The target was the CRISPR type III-B/RAMP module-associated protein Cmr5 from Lactobacillus.

Target sequence: MDAKTNDVKNFFDEAVKIKEQRGKNYDNGGKSAFERSMDMYDEDNAIVVSTWPIVQKTSRLVTIAKELQQYKNNKNSELSLSSKTELIKAMDDTSKDLANYVAMQWVRNVKPYLSNGGKK

Starting binder sequence: SVEEAKRRLAKANGDAARSFAEGDYKQFEKDKAKLGEEVLNLLRALKKAGMSKSGLRAVVDFFNVPLSEDFYREIFIN

The predicted pose of the binder on its target:
Amino acid sequence: MDAKTNDVKNFFDEAVKIKEQRGKNYDNGGKSAFERSMDMYDEDNAIVVSTWPIVQKTSRLVTIAKELQQYKNNKNSELSLSSKTELIKAMDDTSKDLANYVAMQWVRNVKPYLSNGGKK
Amino acid sequence: SVEEAKRRLAKANGDAARSFAEGDYKQFEKDKAKLGEEVLNLLRALKKAGMSKSGLRAVVDFFNVPLSEDFYREIFIN
Repeated sequence: MDAKTNDVKNFFDEAVKIKEQRGKNYDNGGKSAFERSMDMYDEDNAIVVSTWPIVQKTSRLVTIAKELQQYKNNKNSELSLSSKTELIKAMDDTSKDLANYVAMQWVRNVKPYLSNGGKK
Repeated sequence: SVEEAKRRLAKANGDAARSFAEGDYKQFEKDKAKLGEEVLNLLRALKKAGMSKSGLRAVVDFFNVPLSEDFYREIFIN
């Protein structure tokens, strides 16, 4: 495995650890917030609602990217109050959350059809 | 009721997803705020219907909704 591919693997490994730790916060057989929330919805609404965290985390990521761009382009004192280090940490956390929600949505909405050859 | 709150939330969710996908940033902020309000309404309905505190926390974490101190006390302390 080359170094670039290994970095991507390590990213996903770290994201999985975060998912596992967050799942321990609920008293329902280890179900994550995603899984527990999806159980409340009927099928028609669950498909749409399952994508909300993706929308939210993507929006957050875009906002962080814009702040980083402004930090690079401007030297005024107000922009320098935002630590570049804090923005990078927020981007790391948001990226890992986004990856987990994409994977969980895939497990709910896509995986069942791959296992059964699309019979349903 | 819980079913009415779920329907209102699903509609707000679809509206926010649409404005986000269209790149209408101003409308997206308004739709996101409305989605947040409908999540709070759902939490009240779920609490009244007897959902456990861990279940209510899962909903909060899923939607990532900021809670005022007064609302937090209403839902999780009382």

Every structure and effect reported here was computed rather than measured.

The first variant carried N64D, in the loop after the binder's third helix. The starting design, which served as the reference, could not be placed reliably on the target, so Asn64 had no assignable contacts. The N64D variant was predicted to bind about as tightly as the reference. Its placement was just as uncertain, and the substitution was not kept.

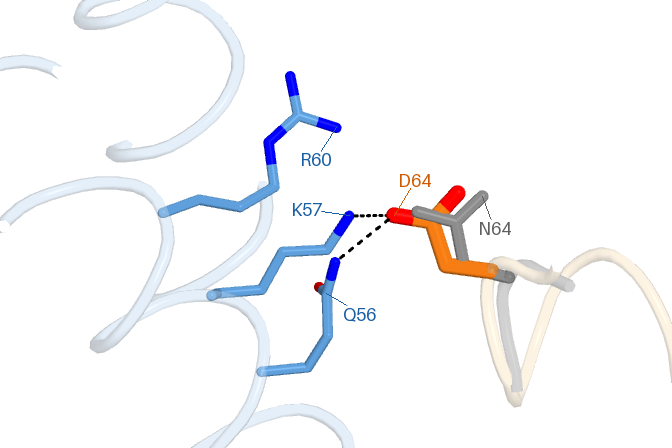
N64D is shown with target Gln56, Lys57 and Arg60, the old side chain in gray, the new one in orange and the target's residues in blue. Each close-up shows one of several predicted models, with close polar atoms joined by dashes; only those that persist from model to model count as bonds in the text.

S54K put a long, positively charged side chain in helix 3, where Ser54 had no established partner. The variant showed reduced predicted binding. It also lacked a dependable binding mode, so no contact could explain the loss.

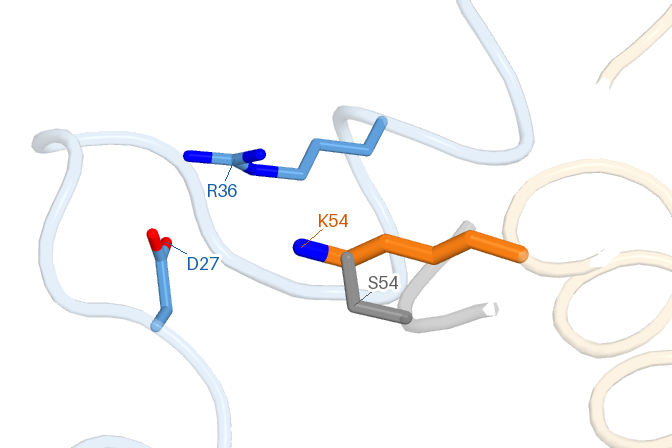
S54K is shown with target Asp27 and Arg36.

A58D introduced a carboxylate further along helix 3, at an alanine whose contacts were likewise undefined. This variant was expected to bind much as the reference did. Asp58 formed a salt bridge with target Arg36, but the charge pair was apparently too little to improve the interface, and Ala58 stayed.

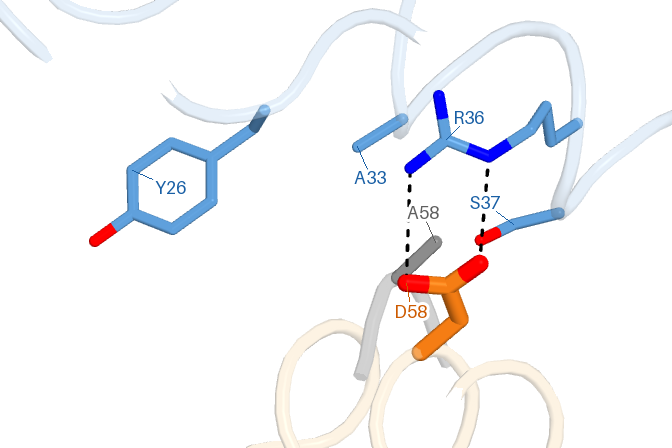
A58D is shown with target Tyr26, Ala33, Arg36 and Ser37.

A58S gave the same alanine a small hydroxyl group. The substitution appeared detrimental to predicted binding. No reliable arrangement emerged, leaving it unclear why serine fared worse than aspartate.

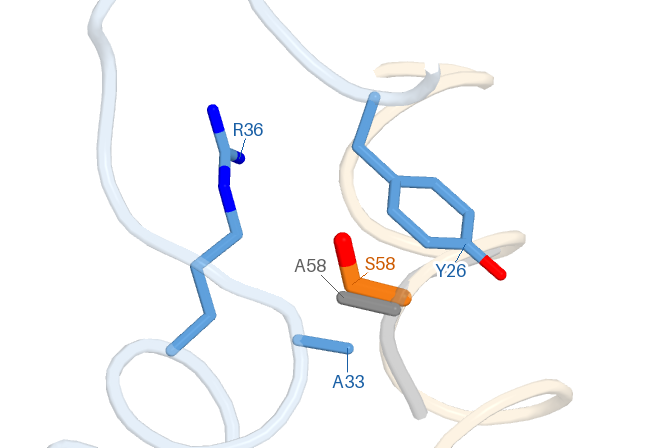
A58S is shown with target Tyr26, Ala33 and Arg36.

K6V and F63M together removed a charge from helix 1 and an aromatic ring from helix 3, neither with defined contacts in the reference. The pair brought a loss in predicted affinity. The binder's position remained unresolved, and the loss could not be assigned to either substitution.

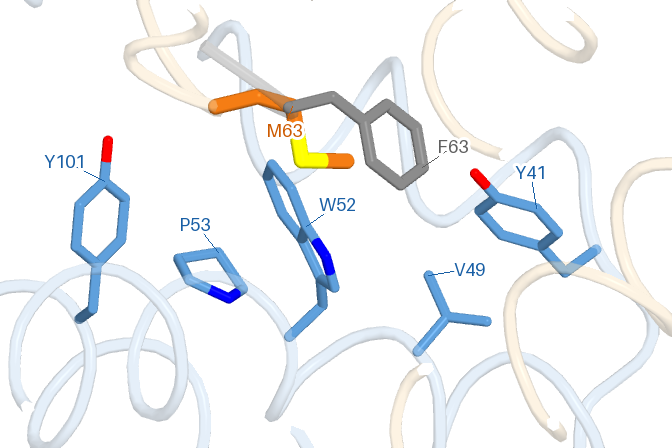
F63M is shown with target Tyr41, Val49, Trp52 and Pro53.

L42M exchanged a helix 2 leucine, also without a known partner, for a more flexible hydrophobic residue. The computed consequence was preserved binding. Met42 lay against target Tyr41, but that contact brought no clear advantage, and the starting design remained the reference.

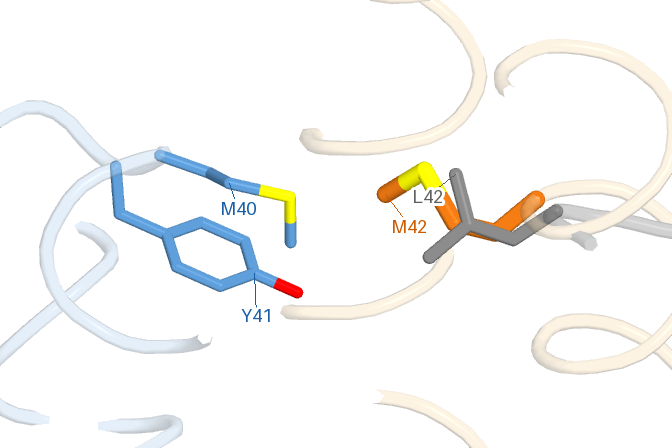
L42M is shown with target Met40 and Tyr41.

A10V enlarged a helix 1 alanine whose contacts were undetermined. The modelled complex was tighter than that of the reference. The binder now had a credible placement, with Val10 against target Tyr41 and Asn45. The two added methyl groups probably filled space that alanine left open, helping to seat the helix. This variant became the reference.

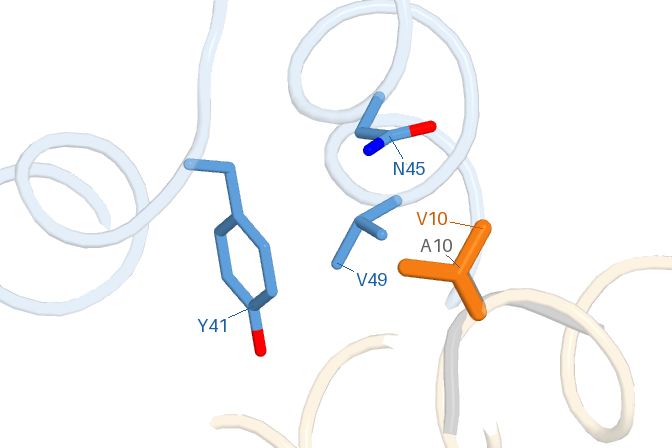
A10V is shown with target Tyr41, Asn45 and Val49.

M51D and F62E placed acidic residues in a loop and in helix 3, respectively. Met51 had only grazed target Met40, whereas Phe62 had nestled among target Phe34, Ser37, Met38, Val49 and Pro53. The variant showed greatly reduced predicted binding and could no longer be placed with confidence. Putting a charge in the largely nonpolar site of Phe62 was the likelier cause, although the substitutions were not tested separately.

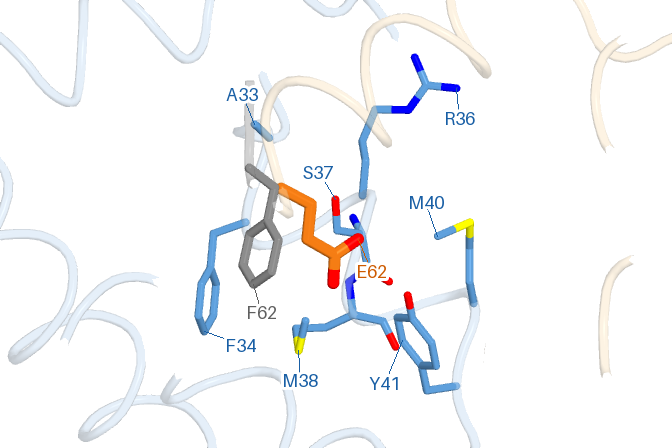
F62E is shown on the earlier design's pose, with target residues including Phe34, Ser37 and Met38.

R57F replaced a helix 3 arginine that rested against target Tyr26. In predicted binding, this variant was essentially no different from the reference. Phe57 made only glancing contact with the tyrosine, suggesting that close packing from this position mattered little. Arg57 was retained.

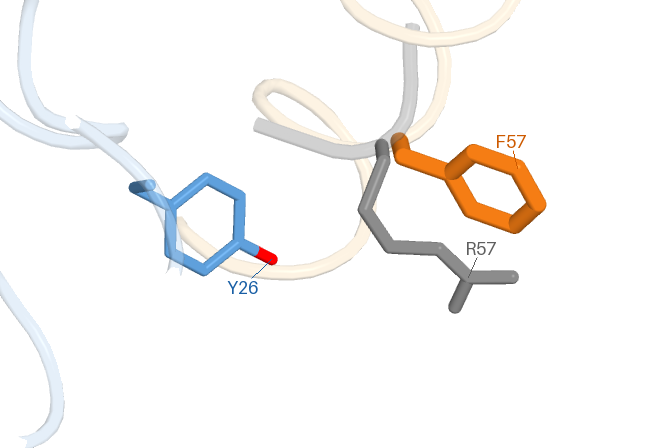
R57F is shown with target Tyr26.

F63V and N64T altered the end of helix 3 and the adjoining loop. Phe63 had contacted target Val49 and Trp52 and made a backbone hydrogen bond to target Gln56, which Asn64 also touched. The pair appeared severely detrimental to modelled binding, and the binder lost its defined placement. Valine probably could not cover the hydrophobic surface that the ring had reached, but threonine may have contributed too.

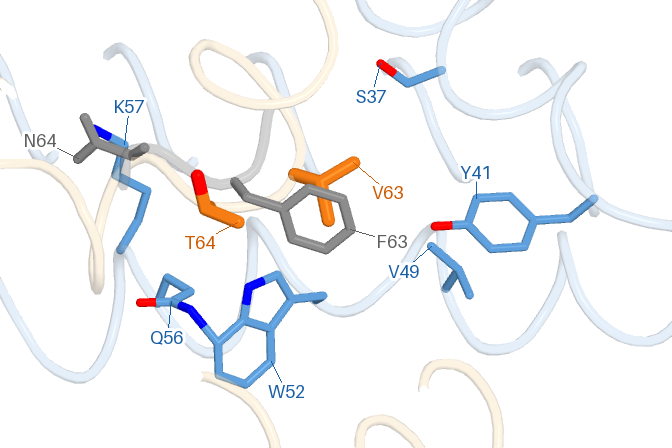
F63V and N64T are shown with target residues including Val49, Trp52 and Gln56.

N13V changed a polar helix 1 residue that lay against target Trp52. It yielded a gain in predicted affinity. Val13 contacted both Trp52 and Val48 of the target, and binder Val10 now reached Val48 as well. Binder Phe63 gained a backbone hydrogen bond to Trp52, while binder Ala16 lost contact with that residue. Valine plausibly suited this nonpolar patch better than an amide, which is costly to bury without hydrogen bond partners. The reference now carried A10V and N13V.

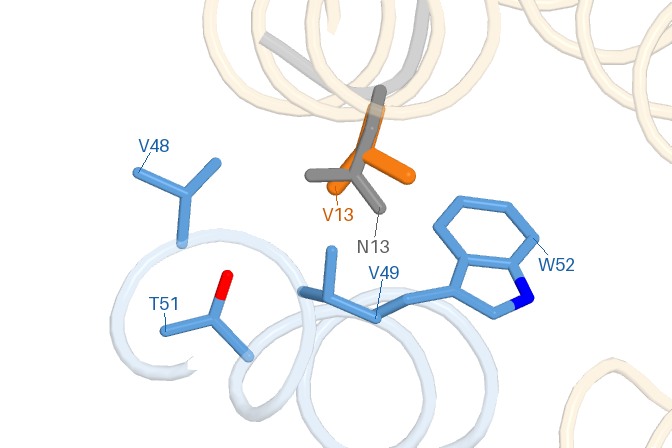
N13V is shown with target Val48, Val49, Thr51 and Trp52.

L35F introduced an aromatic ring in helix 2, where leucine had touched target Trp52. The predicted consequence was weakened binding. Phe35 still met the tryptophan, and binder Asn64 gained a hydrogen bond to target Gln56, but binder Lys32 no longer lay against Trp52. The larger side chain may have disturbed the fit around the indole.

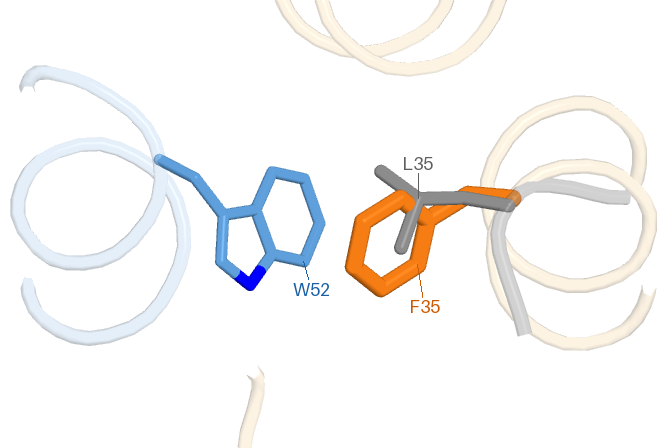
L35F is shown with target Trp52.

L46I in helix 2 was combined with D61P in helix 3. Leu46 had contacted target Met40, while Asp61 had leaned on target Tyr26 and hydrogen bonded to it. The variant was predicted to bind far less tightly than the reference. Ile46 only brushed Met40, and Pro61 scarcely reached target Ala33. Binder Ala58 traded its Tyr26 contact for a backbone hydrogen bond to target Ser37. Also lost were the bond from binder Phe63 to target Trp52 and the contact from binder Asn64 to target Gln56. Proline, which lacks a backbone amide hydrogen, may have distorted helix 3, though poorer packing by isoleucine could also have mattered.

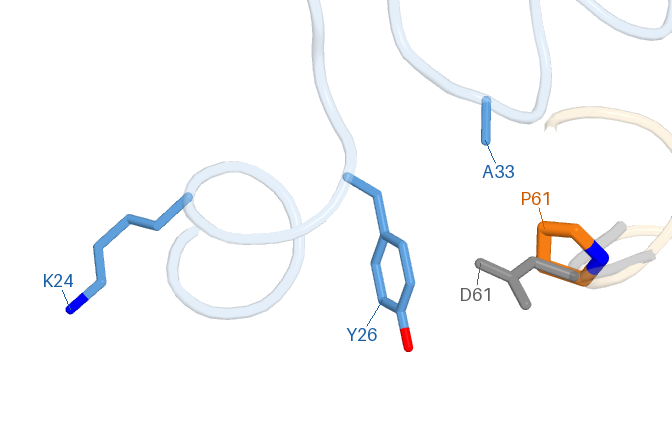
D61P is shown with target Lys24, Tyr26 and Ala33.

D61L alone replaced the same aspartate, removing the carboxylate beside target Tyr26. It appeared inconsequential for predicted binding and was not carried forward. Leu61 lay against target Tyr26 and Ala33, while binder Ala58 lost its Tyr26 contact. The hydrogen bond from position 61 thus seemed dispensable, or at least replaceable by nonpolar packing.

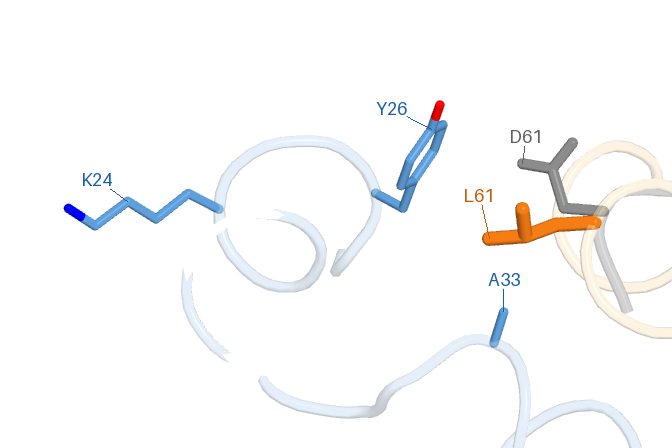
D61L is shown with target Lys24, Tyr26 and Ala33.

L9H put a polar ring in helix 1, where leucine had only skimmed target Tyr41. Predicted affinity fell, even though His9 both packed against Tyr41 and hydrogen bonded to it. Binder Lys6 shifted from Tyr41 to target Met40, and binder Phe63 lost its backbone bond to target Trp52. Binder Ala16 regained contact with Trp52, and binder Ala58 made a backbone bond to target Ser37. This rearrangement may have cost more than it returned, but the contacts offered no single explanation.

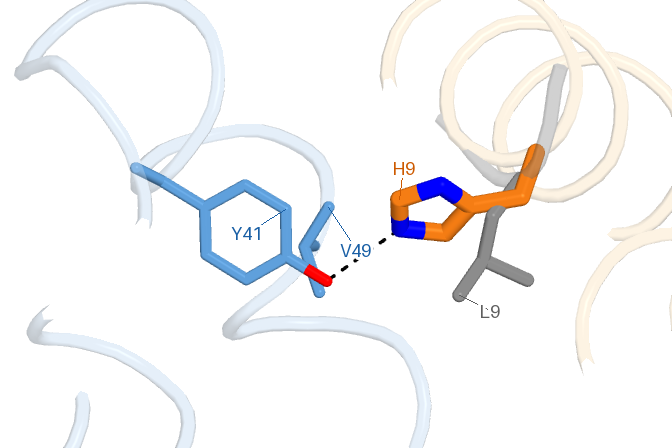
L9H is shown with target Tyr41 and Val49.

N64Y enlarged the loop residue that touched target Gln56. The computed result was weaker binding. Tyr64 kept that contact and binder Ala16 reached target Trp52, but binder Phe63 lost its backbone hydrogen bond to Gln56. The bulky ring found no additional partner and may have strained the end of the helix.

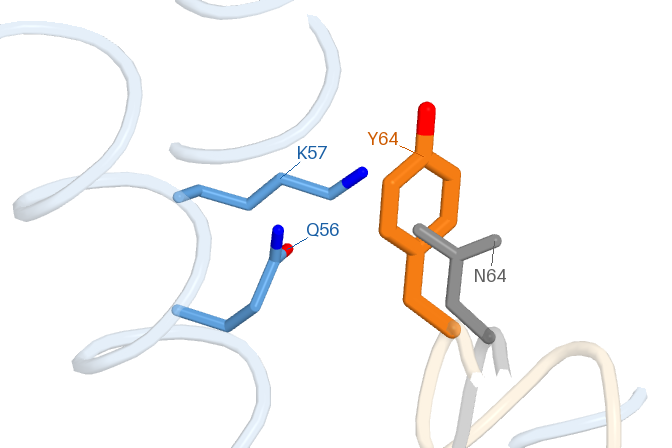
N64Y is shown with target Gln56 and Lys57.

L35Y placed a phenol ring at the helix 2 leucine that contacted target Trp52. The modelled complex was less tight than that of the reference. Tyr35 packed against Trp52 and hydrogen bonded to it, and binder Ala16 also reached the tryptophan. However, binder Lys32 lost its Trp52 contact, and binder Val10 and Val13 both parted from target Val48. As with phenylalanine, extra bulk at position 35 seemed to displace useful neighbors.

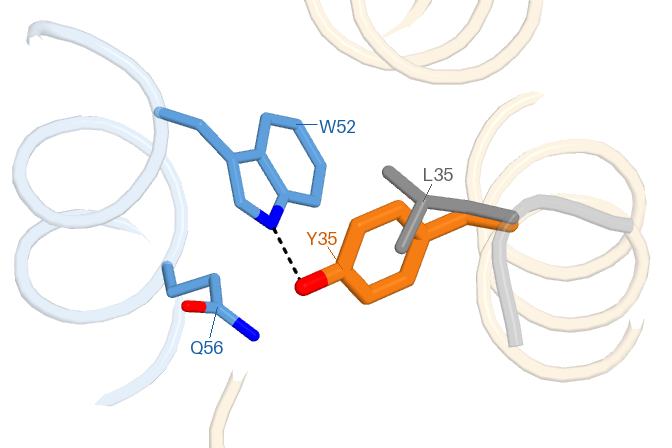
L35Y is shown with target Trp52 and Gln56.

L9V in helix 1 was paired with F28Y in helix 2. Leu9 had made marginal contact with target Tyr41, and Phe28 had lain across target Trp52, Val55 and Ser59. The variant showed improved predicted binding and became the reference. Both new residues kept the contacts of their predecessors, while binder Phe63 lost its backbone bond to target Gln56, so that bond was evidently not essential. The contacts did not explain the gain, and neither substitution could be credited alone.

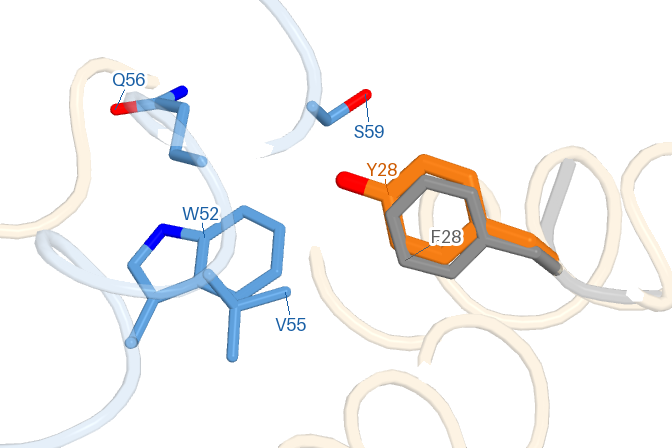
F28Y is shown with target Trp52, Val55, Gln56 and Ser59.

The best design overall carried L9V, A10V, N13V and F28Y. It had a confidently modelled interface and was predicted to bind far better than the starting design.

Final binder sequence: SVEEAKRRVVKAVGDAARSFAEGDYKQYEKDKAKLGEEVLNLLRALKKAGMSKSGLRAVVDFFNVPLSEDFYREIFIN

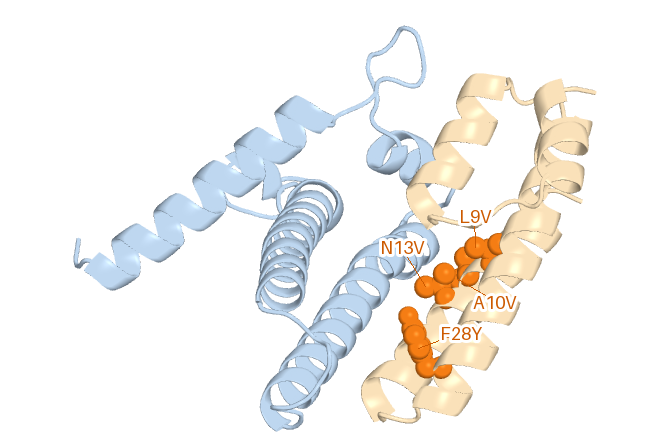
The whole final complex is shown with the target in pale blue, the binder in pale orange and the side chains that differ from the start as orange spheres.

The predictions favored a binder that covered the target's helical face with closely fitted, mostly hydrophobic side chains. The clearest evidence came from valines at binder positions 10 and 13, each beneficial as a single substitution, which between them met target Tyr41, Asn45, Val48 and Trp52. Binder Phe62 and Phe63 appeared to be the aromatic anchors, the first among target Ala33, Phe34, Ser37, Met38, Val49 and Pro53, the second against target Val49 and Trp52. Every variant that replaced either fared worse, although each also carried another substitution.

Target Trp52 was the hub, surrounded by binder Val13, Tyr28, Lys32, Leu35 and Phe63, with leucine preferred to either aromatic residue tried at position 35. Binder Phe20 and Tyr28 extended the interface over target Val55 and Ser59, with Tyr28 favored in combination with the compact Val9. Elsewhere, binder Leu46 and Val59 covered target Met40, and binder Lys6 hydrogen bonded to that methionine's backbone while resting on target Tyr41. Binder positions 57 and 61, near target Tyr26, accepted hydrophobic replacements without benefit.

The predictions disfavored aromatic bulk at binder positions 35 and 64 and histidine at position 9. On the less certain evidence of paired substitutions, they also argued against a negative charge at 62, a smaller side chain at 63 and proline at 61. An added hydrogen bond or salt bridge did not reliably improve predicted binding, which seemed to depend more on filling nonpolar space without displacing neighboring contacts.